A minibinder against Hanseniaspora prefoldin subunit 2

Target sequence: MSAAQFQQKYEVMQQVESRLQNFKKEHEETTLVLNQIEDIRKTKENQKDFDQRKCYRSVGGSLVETTAGEVIPHLNEKLEKLTVLVSELQRDYDELSEEIRQDAIEFQKKNQK

Starting binder: GELIPVAAFTTSSNMYILPLDDDDEADDVLASDLYVIVNVVSGGKRYRVVVVKSKLEELKKRKPLRLR

In silico complex, binder last:
């Protein structure tokens, strides 16, 4: 195992960690948005009318028209996808971290005698 | 023209804009103490925007603080 190979693995682990934190933040913020919209919905006597209310979401710097009733399942689907992505990145991070730890131990043993 | 209150919810990658039916609905949202109403000028029009208090200072620093 060369020093370059150690450095390359470490750089990959750092990239995975950065992506992991970004998706965790997006998950937290998306959860807040869903809760805020659902809290408004709960105050309505006629929730079907609320679900037909026009609203807007950003897509590539443009606003796309949708409805509140479509936004809620969209946000739930996004949260489900984010949960999977976070879990997969967490596993990737843990595996890389363990590999680096094992490589360091083996390198240390090789050089102690 | 006519002002309507809107709630602007943001994440790192998205924005969701929900028009509120009237001032009563905006008052209900504000009763939670998590939100404030700000008046925003965009393209010569004024909007009442309900924002999360914790993001208010971030929105004040953005230039422009305008919705089209």
């Amino acid at each position: 195992m060369s020093a370059a190979q150690f450095q390359q693995k470490y750089e990959v682990m750092q990239q995975v960690e950065s992506r992991l934190q970004n998706f965790k933040k997006e998950h937290e913020e998306t959860t807040l948005v869903l809760n805020q919209i659902e809290d408004i919905r709960k105050t309505k006597e006629n929730q079907k009318d609320f679900d037909q209310r026009k609203c807007y979401r950003s897509v590539g710097g443009s606003l796309v028209e949708t409805t509140a009733g479509e936004v809620i399942p969209h946000l739930n689907e996004k949260l489900e996808k984010l949960t999977v992505l976070v879990s997969e990145l967490q596993r990737d991070y843990d595996e890389l971290s363990e590999e680096i730890r094992q490589d360091a131990i083996e390198f240390q043993k090789k050089n102690q005698k | 023209g006519e002002l309507i209150p809107v709630a602007a919810f943001t994440t790192s990658s998205n924005m969701y804009i929900l028009p509120l039916d009237d001032d009563d609905e905006a008052d209900d949202v504000l009763a939670s103490d998590l939100y404030v109403i700000v008046n925003v000028v965009s393209g010569g029009k004024r909007y009442r925007v309900v924002v999360v208090k914790s993001k208010l200072e971030e929105l004040k620093k953005r230039k422009p603080l305008r919705l089209r």

The site combines target helices with an exposed strand edge. Binder strand 2 pairs with the backbone of target Y56 and S58, binder F9 rests on target V33, Q36 and I37, and binder loop 11–13 hydrogen-bonds to target E26 and E29. Binder D21 and E25 face target R53. All structures and binding effects here are computed predictions, not experimental results.

Each mutant is made from the baseline, the best design so far, and compared with it. Mutations are always in the binder.

Mutant 1. Y35→R is predicted to bind worse. The strand 3 tyrosine lies against target Q36, and with arginine the complex cannot be placed reliably. A flat ring may suit this spot better than a flexible, charged chain.

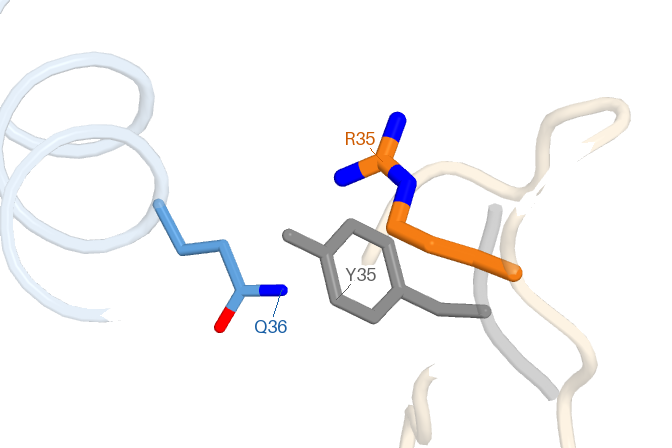
Y35→R beside target Q36, overlaid on the earlier pose, with the old side chain gray, the new one orange and the target blue. These views use one predicted model apiece and draw its polar contacts as dashes; some don't hold up in repeat predictions, and the text doesn't count them.

Mutant 2. With T10→N and T11→N, predicted affinity falls and the binding mode becomes uncertain. T10 only grazes the target, but loop residue T11 hydrogen-bonds to target E26 and packs against E29 and T30. T11 is thus the likelier loss, though neither mutation is tested alone.

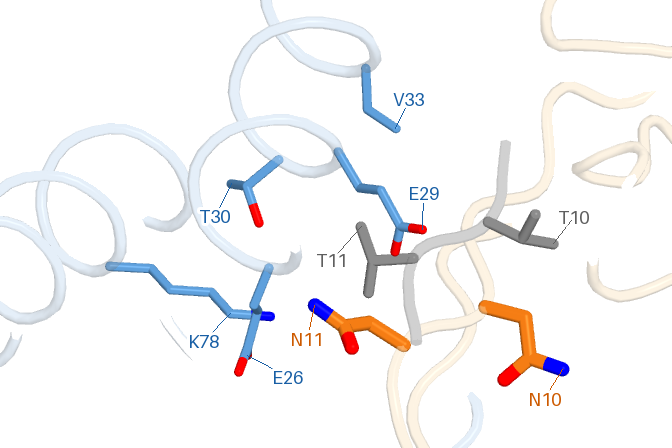
T10→N and T11→N with target E26, E29, T30 and V33.

Mutant 3. A7→I with D21→E is predicted to bind better. On strand 1, isoleucine just reaches target I40, whereas alanine has no steady contact. Glutamate keeps the aspartate's salt bridge and packing with target R53. These small differences do not clearly explain the gain, and both mutations enter the baseline.

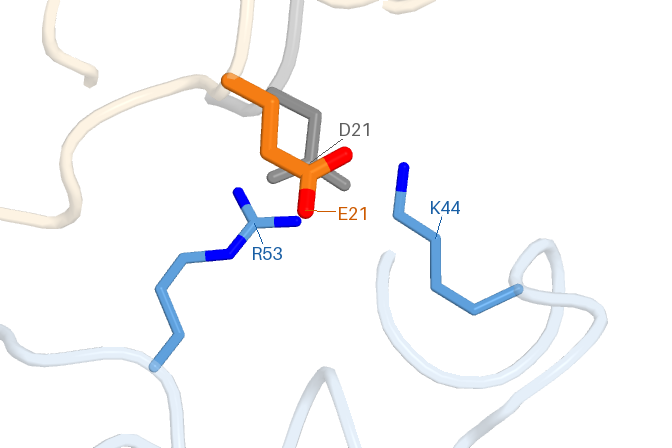
D21→E with target K44 and R53.

Mutant 4. Predicted affinity drops sharply for I7→F with L18→N, and no dependable pose emerges. L18, on strand 2, packs against target F50 and R53. A polar amide probably suits that patch poorly, although the larger ring at position 7 could also interfere.

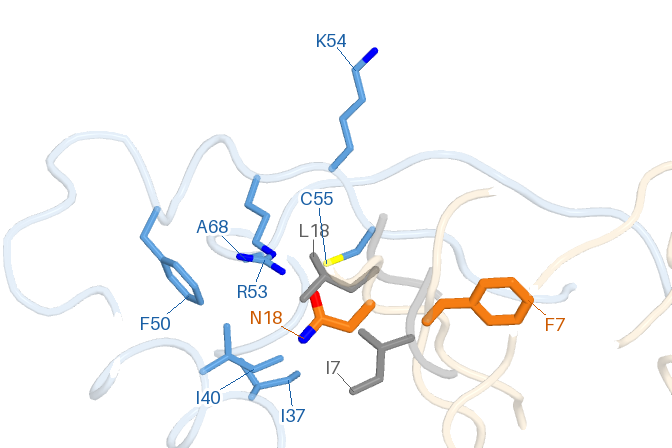
I7→F and L18→N with target I37, I40, F50 and R53.

Mutant 5. Y35→S with L65→Y gives lower predicted affinity. Y35's light touch on target Q36 disappears, as does loop residue L65's packing on target G61 and L63. Binder R66 also loses its backbone bond to target L63, suggesting a loosened tail, but either mutation could be responsible.

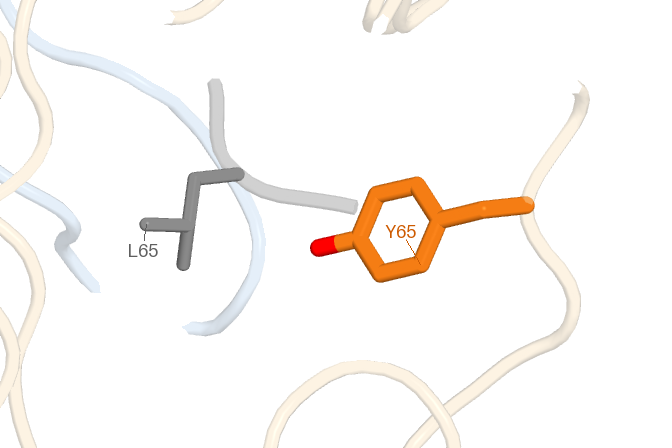
L65→Y, with the old binder overlaid on the new pose and no target residue near enough to draw.

Mutant 6. L18→F alone is predicted to bind worse. The ring keeps leucine's contacts with target F50 and R53 and adds I37, C55 and A68, yet binder R66 and L67 lose contacts with target L63. The extra bulk may shift the binder, so touching more of the target need not help.

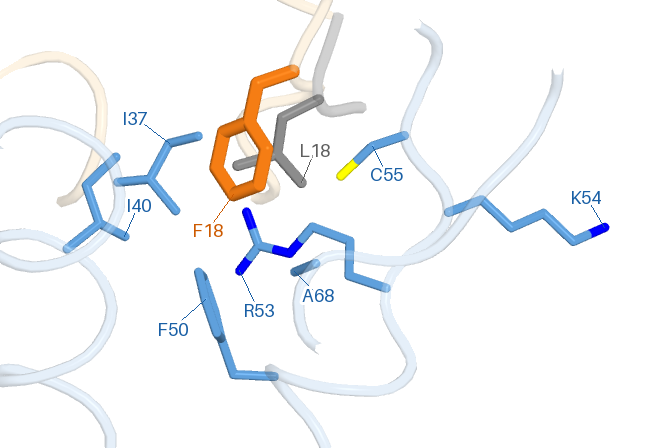
L18→F among target I37, F50, R53, C55 and A68.

Mutant 7. For F9→N with N14→H, predicted affinity is much lower and the pose is unresolved. The baseline's F9 covers target V33, Q36 and I37, while loop residue N14 hydrogen-bonds to target E26. Losing the hydrophobic cover is a plausible cause, inseparable here from the loop change.

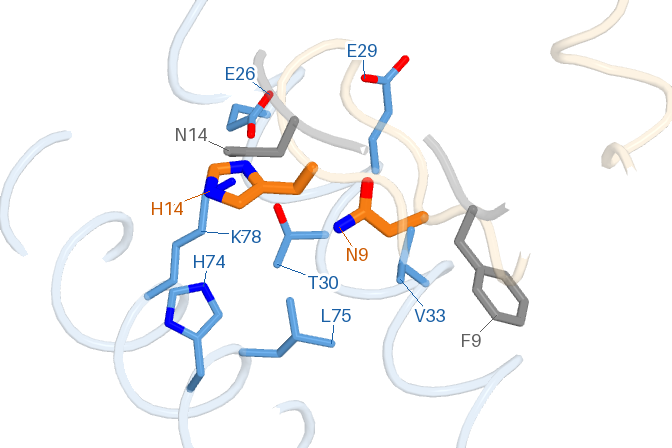
F9→N and N14→H overlaid on the earlier pose, near target E26, T30, V33 and L75.

Mutant 8. L18→E with L20→N is predicted to bind far worse, with no trustworthy placement. Loop residue L20 merely brushes target R53, whereas L18 packs on both target F50 and R53. Burying a carboxylate there is probably costly, even with an arginine nearby.

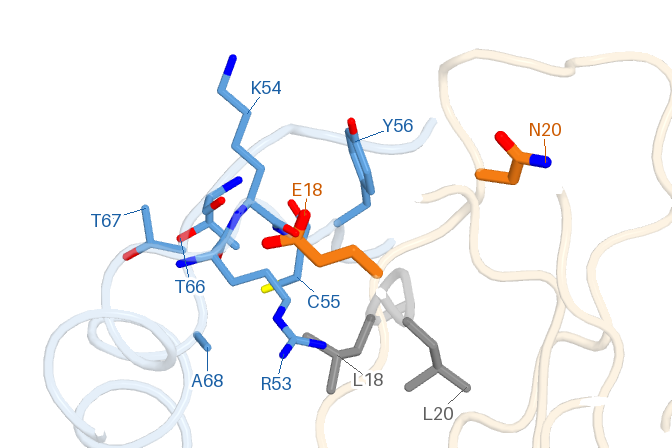
L18→E and L20→N overlaid on the earlier pose, near target R53, K54, C55 and A68.

Mutant 9. Predicted affinity falls with M15→V and E25→K. Valine preserves strand 2's backbone bonds to target S58. On helix 1, lysine gives up glutamate's salt bridges to target K44 and R53 and makes no steady contact. Charge reversal is the likelier cause, though binder D23 now pairs with target K44.

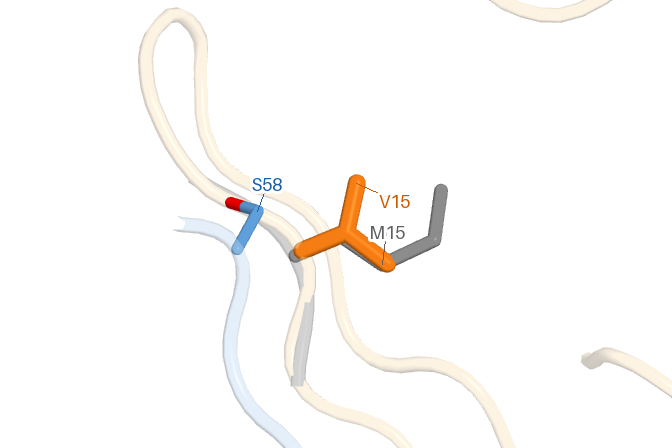
M15→V beside target S58.

Mutant 10. F9→I is predicted to bind worse. Isoleucine keeps target V33 and reaches L75 but leaves Q36 and I37, and binder T11 and S12 lose hydrogen bonds to target E26. The ring's breadth seems to matter, perhaps also for positioning the neighboring loop.

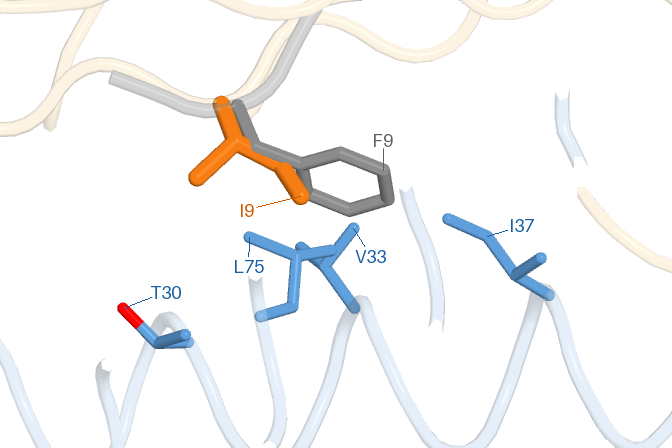
F9→I with target T30, V33, I37 and L75, the old binder overlaid on the new pose.

Mutant 11. I17→F with E25→D lowers predicted affinity steeply and leaves the pose in doubt. I17 pairs with target Y56 through its backbone and packs on target Y56 and L63, where a ring may be too bulky. The shorter aspartate may also struggle to reach target K44 and R53.

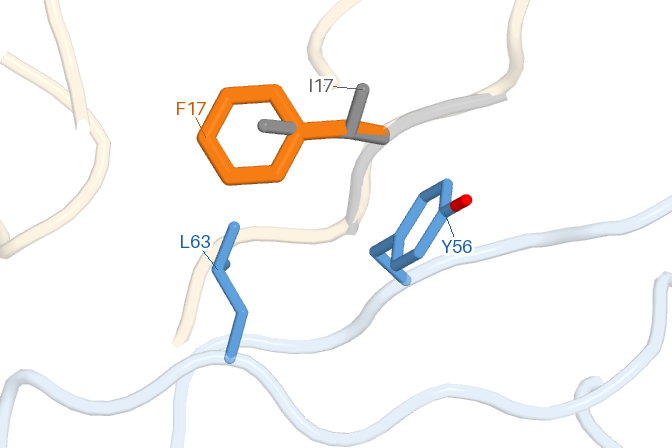
I17→F with target Y56 and L63.

Mutant 12. L3→E leaves predicted affinity essentially unchanged. Neither side chain at this N-terminal loop position makes steady contact with the target, and the baseline keeps leucine.

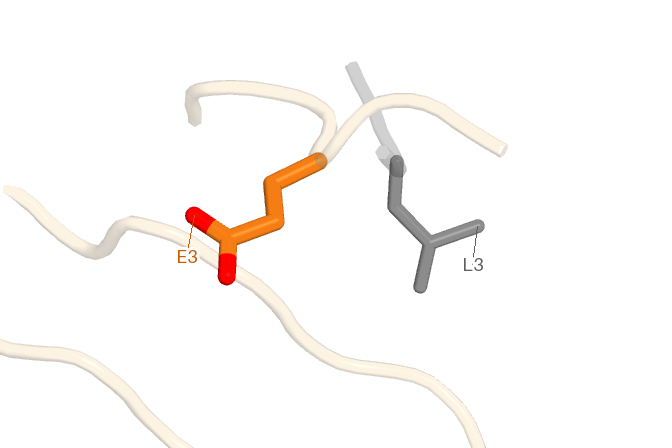
L3→E, with no target residue near enough to draw.

Mutant 13. With E25→G alone, predicted affinity is lower. Its salt bridges to target K44 and R53 vanish, and binder D23 again picks up K44, apparently without compensating. This supports a role for the glutamate, although glycine may also destabilize the helix.

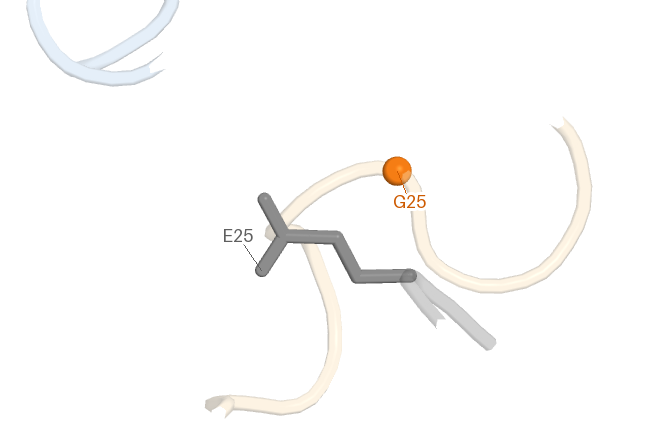
E25→G, with the old binder overlaid on the new pose and no target residue near enough to draw.

Mutant 14. Predicted affinity rises with P19→V and D28→R. Proline accepts a hydrogen bond from target R53 but has no backbone NH to donate. Valine keeps that bond and adds backbone pairing and packing with target K54. On helix 1, arginine replaces a noncontacting aspartate and sits near target K44, a like charge. Extended strand pairing is the more plausible benefit, but it is not isolated, and both mutations carry forward.

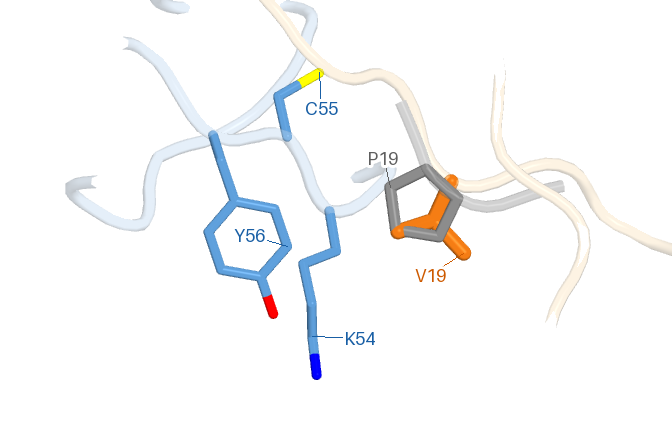
P19→V along target K54, C55 and Y56.

Mutant 15. I17→L is predicted to bind better and joins the baseline. Leucine retains the backbone pairing with target Y56 and the packing on target Y56 and L63. Binder Y47 now settles onto those same residues, so moving the side chain's branch outward may let the patch close more snugly.

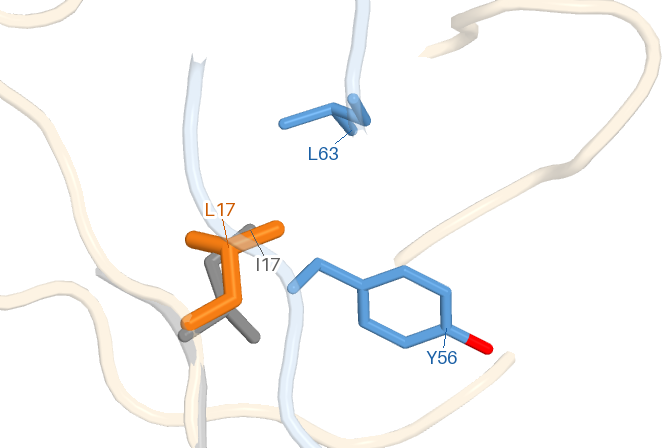
I17→L with target Y56 and L63.

Mutant 16. Y16→K with E25→Q is predicted to bind much worse, and no convincing complex forms. Y16, on strand 2, packs against target R57, H74 and L75 and hydrogen-bonds to H74. Lysine removes that ring and brings positive charge near target R57, while glutamine cannot form E25's salt bridges. Either could contribute.

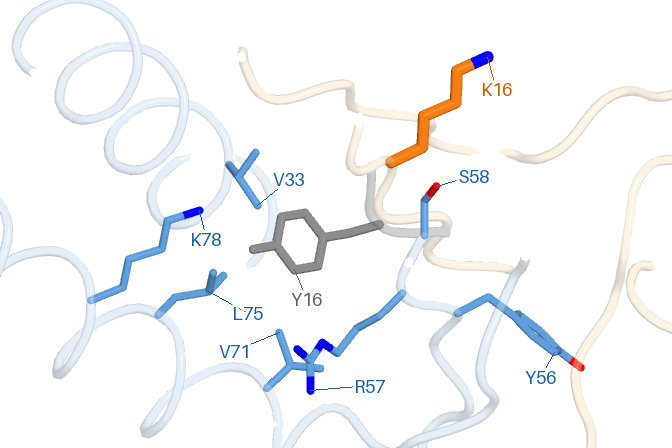
Y16→K with target V33, R57, V71 and L75.

Mutant 17. L17→V lowers predicted affinity. Valine keeps its backbone pairing and packing with target Y56 but no longer reaches target L63, and binder Y47 loses its contact with target Y56. The shorter side chain probably underfills the patch.

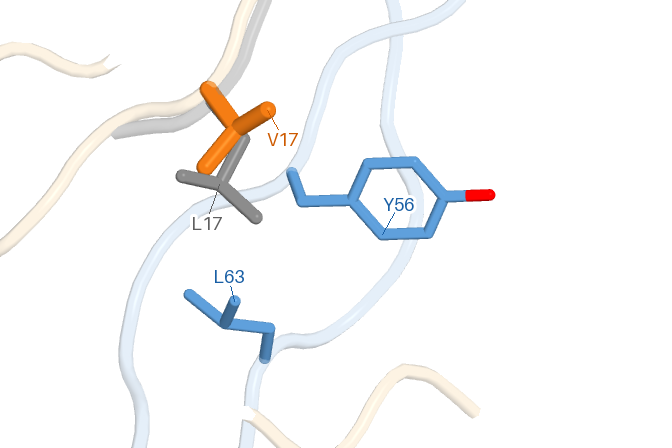
L17→V with target Y56 and L63.

The best design is mutant 15, carrying A7→I, I17→L, P19→V, D21→E and D28→R. It has a confidently modelled interface and is predicted to bind far better than the starting binder.

Final binder: GELIPVIAFTTSSNMYLLVLEDDDEADRVLASDLYVIVNVVSGGKRYRVVVVKSKLEELKKRKPLRLR

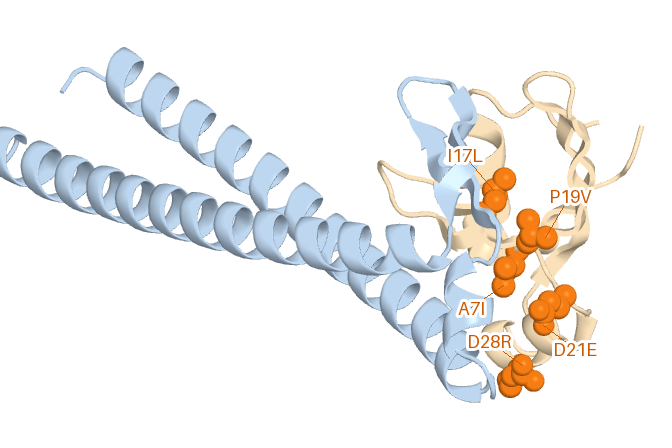
The final complex, with the target pale blue, the binder pale orange and the side chains that differ from the start as orange spheres.

The predictions favor a binder strand paired along target K54 to S58, with a backbone NH available at binder position 19. Side chains on that strand need the right size. Leucine at 17 does better than isoleucine or valine against target Y56 and L63, and leucine at 18 does better than phenylalanine against target F50.

Over the target helices, they favor keeping binder F9 on target V33 and I37, Y16 against target H74 and L75, and a small polar loop at 11–14 facing target E26 and E29. Binder glutamates at 21 and 25 complement target K44 and R53. The evidence for Y16, the loop and E21 comes only from paired mutations.

The changes to avoid, on these predictions, are polar residues at binder positions 9 and 18, aromatic bulk at 17 or 18, and replacement of E25 or Y35.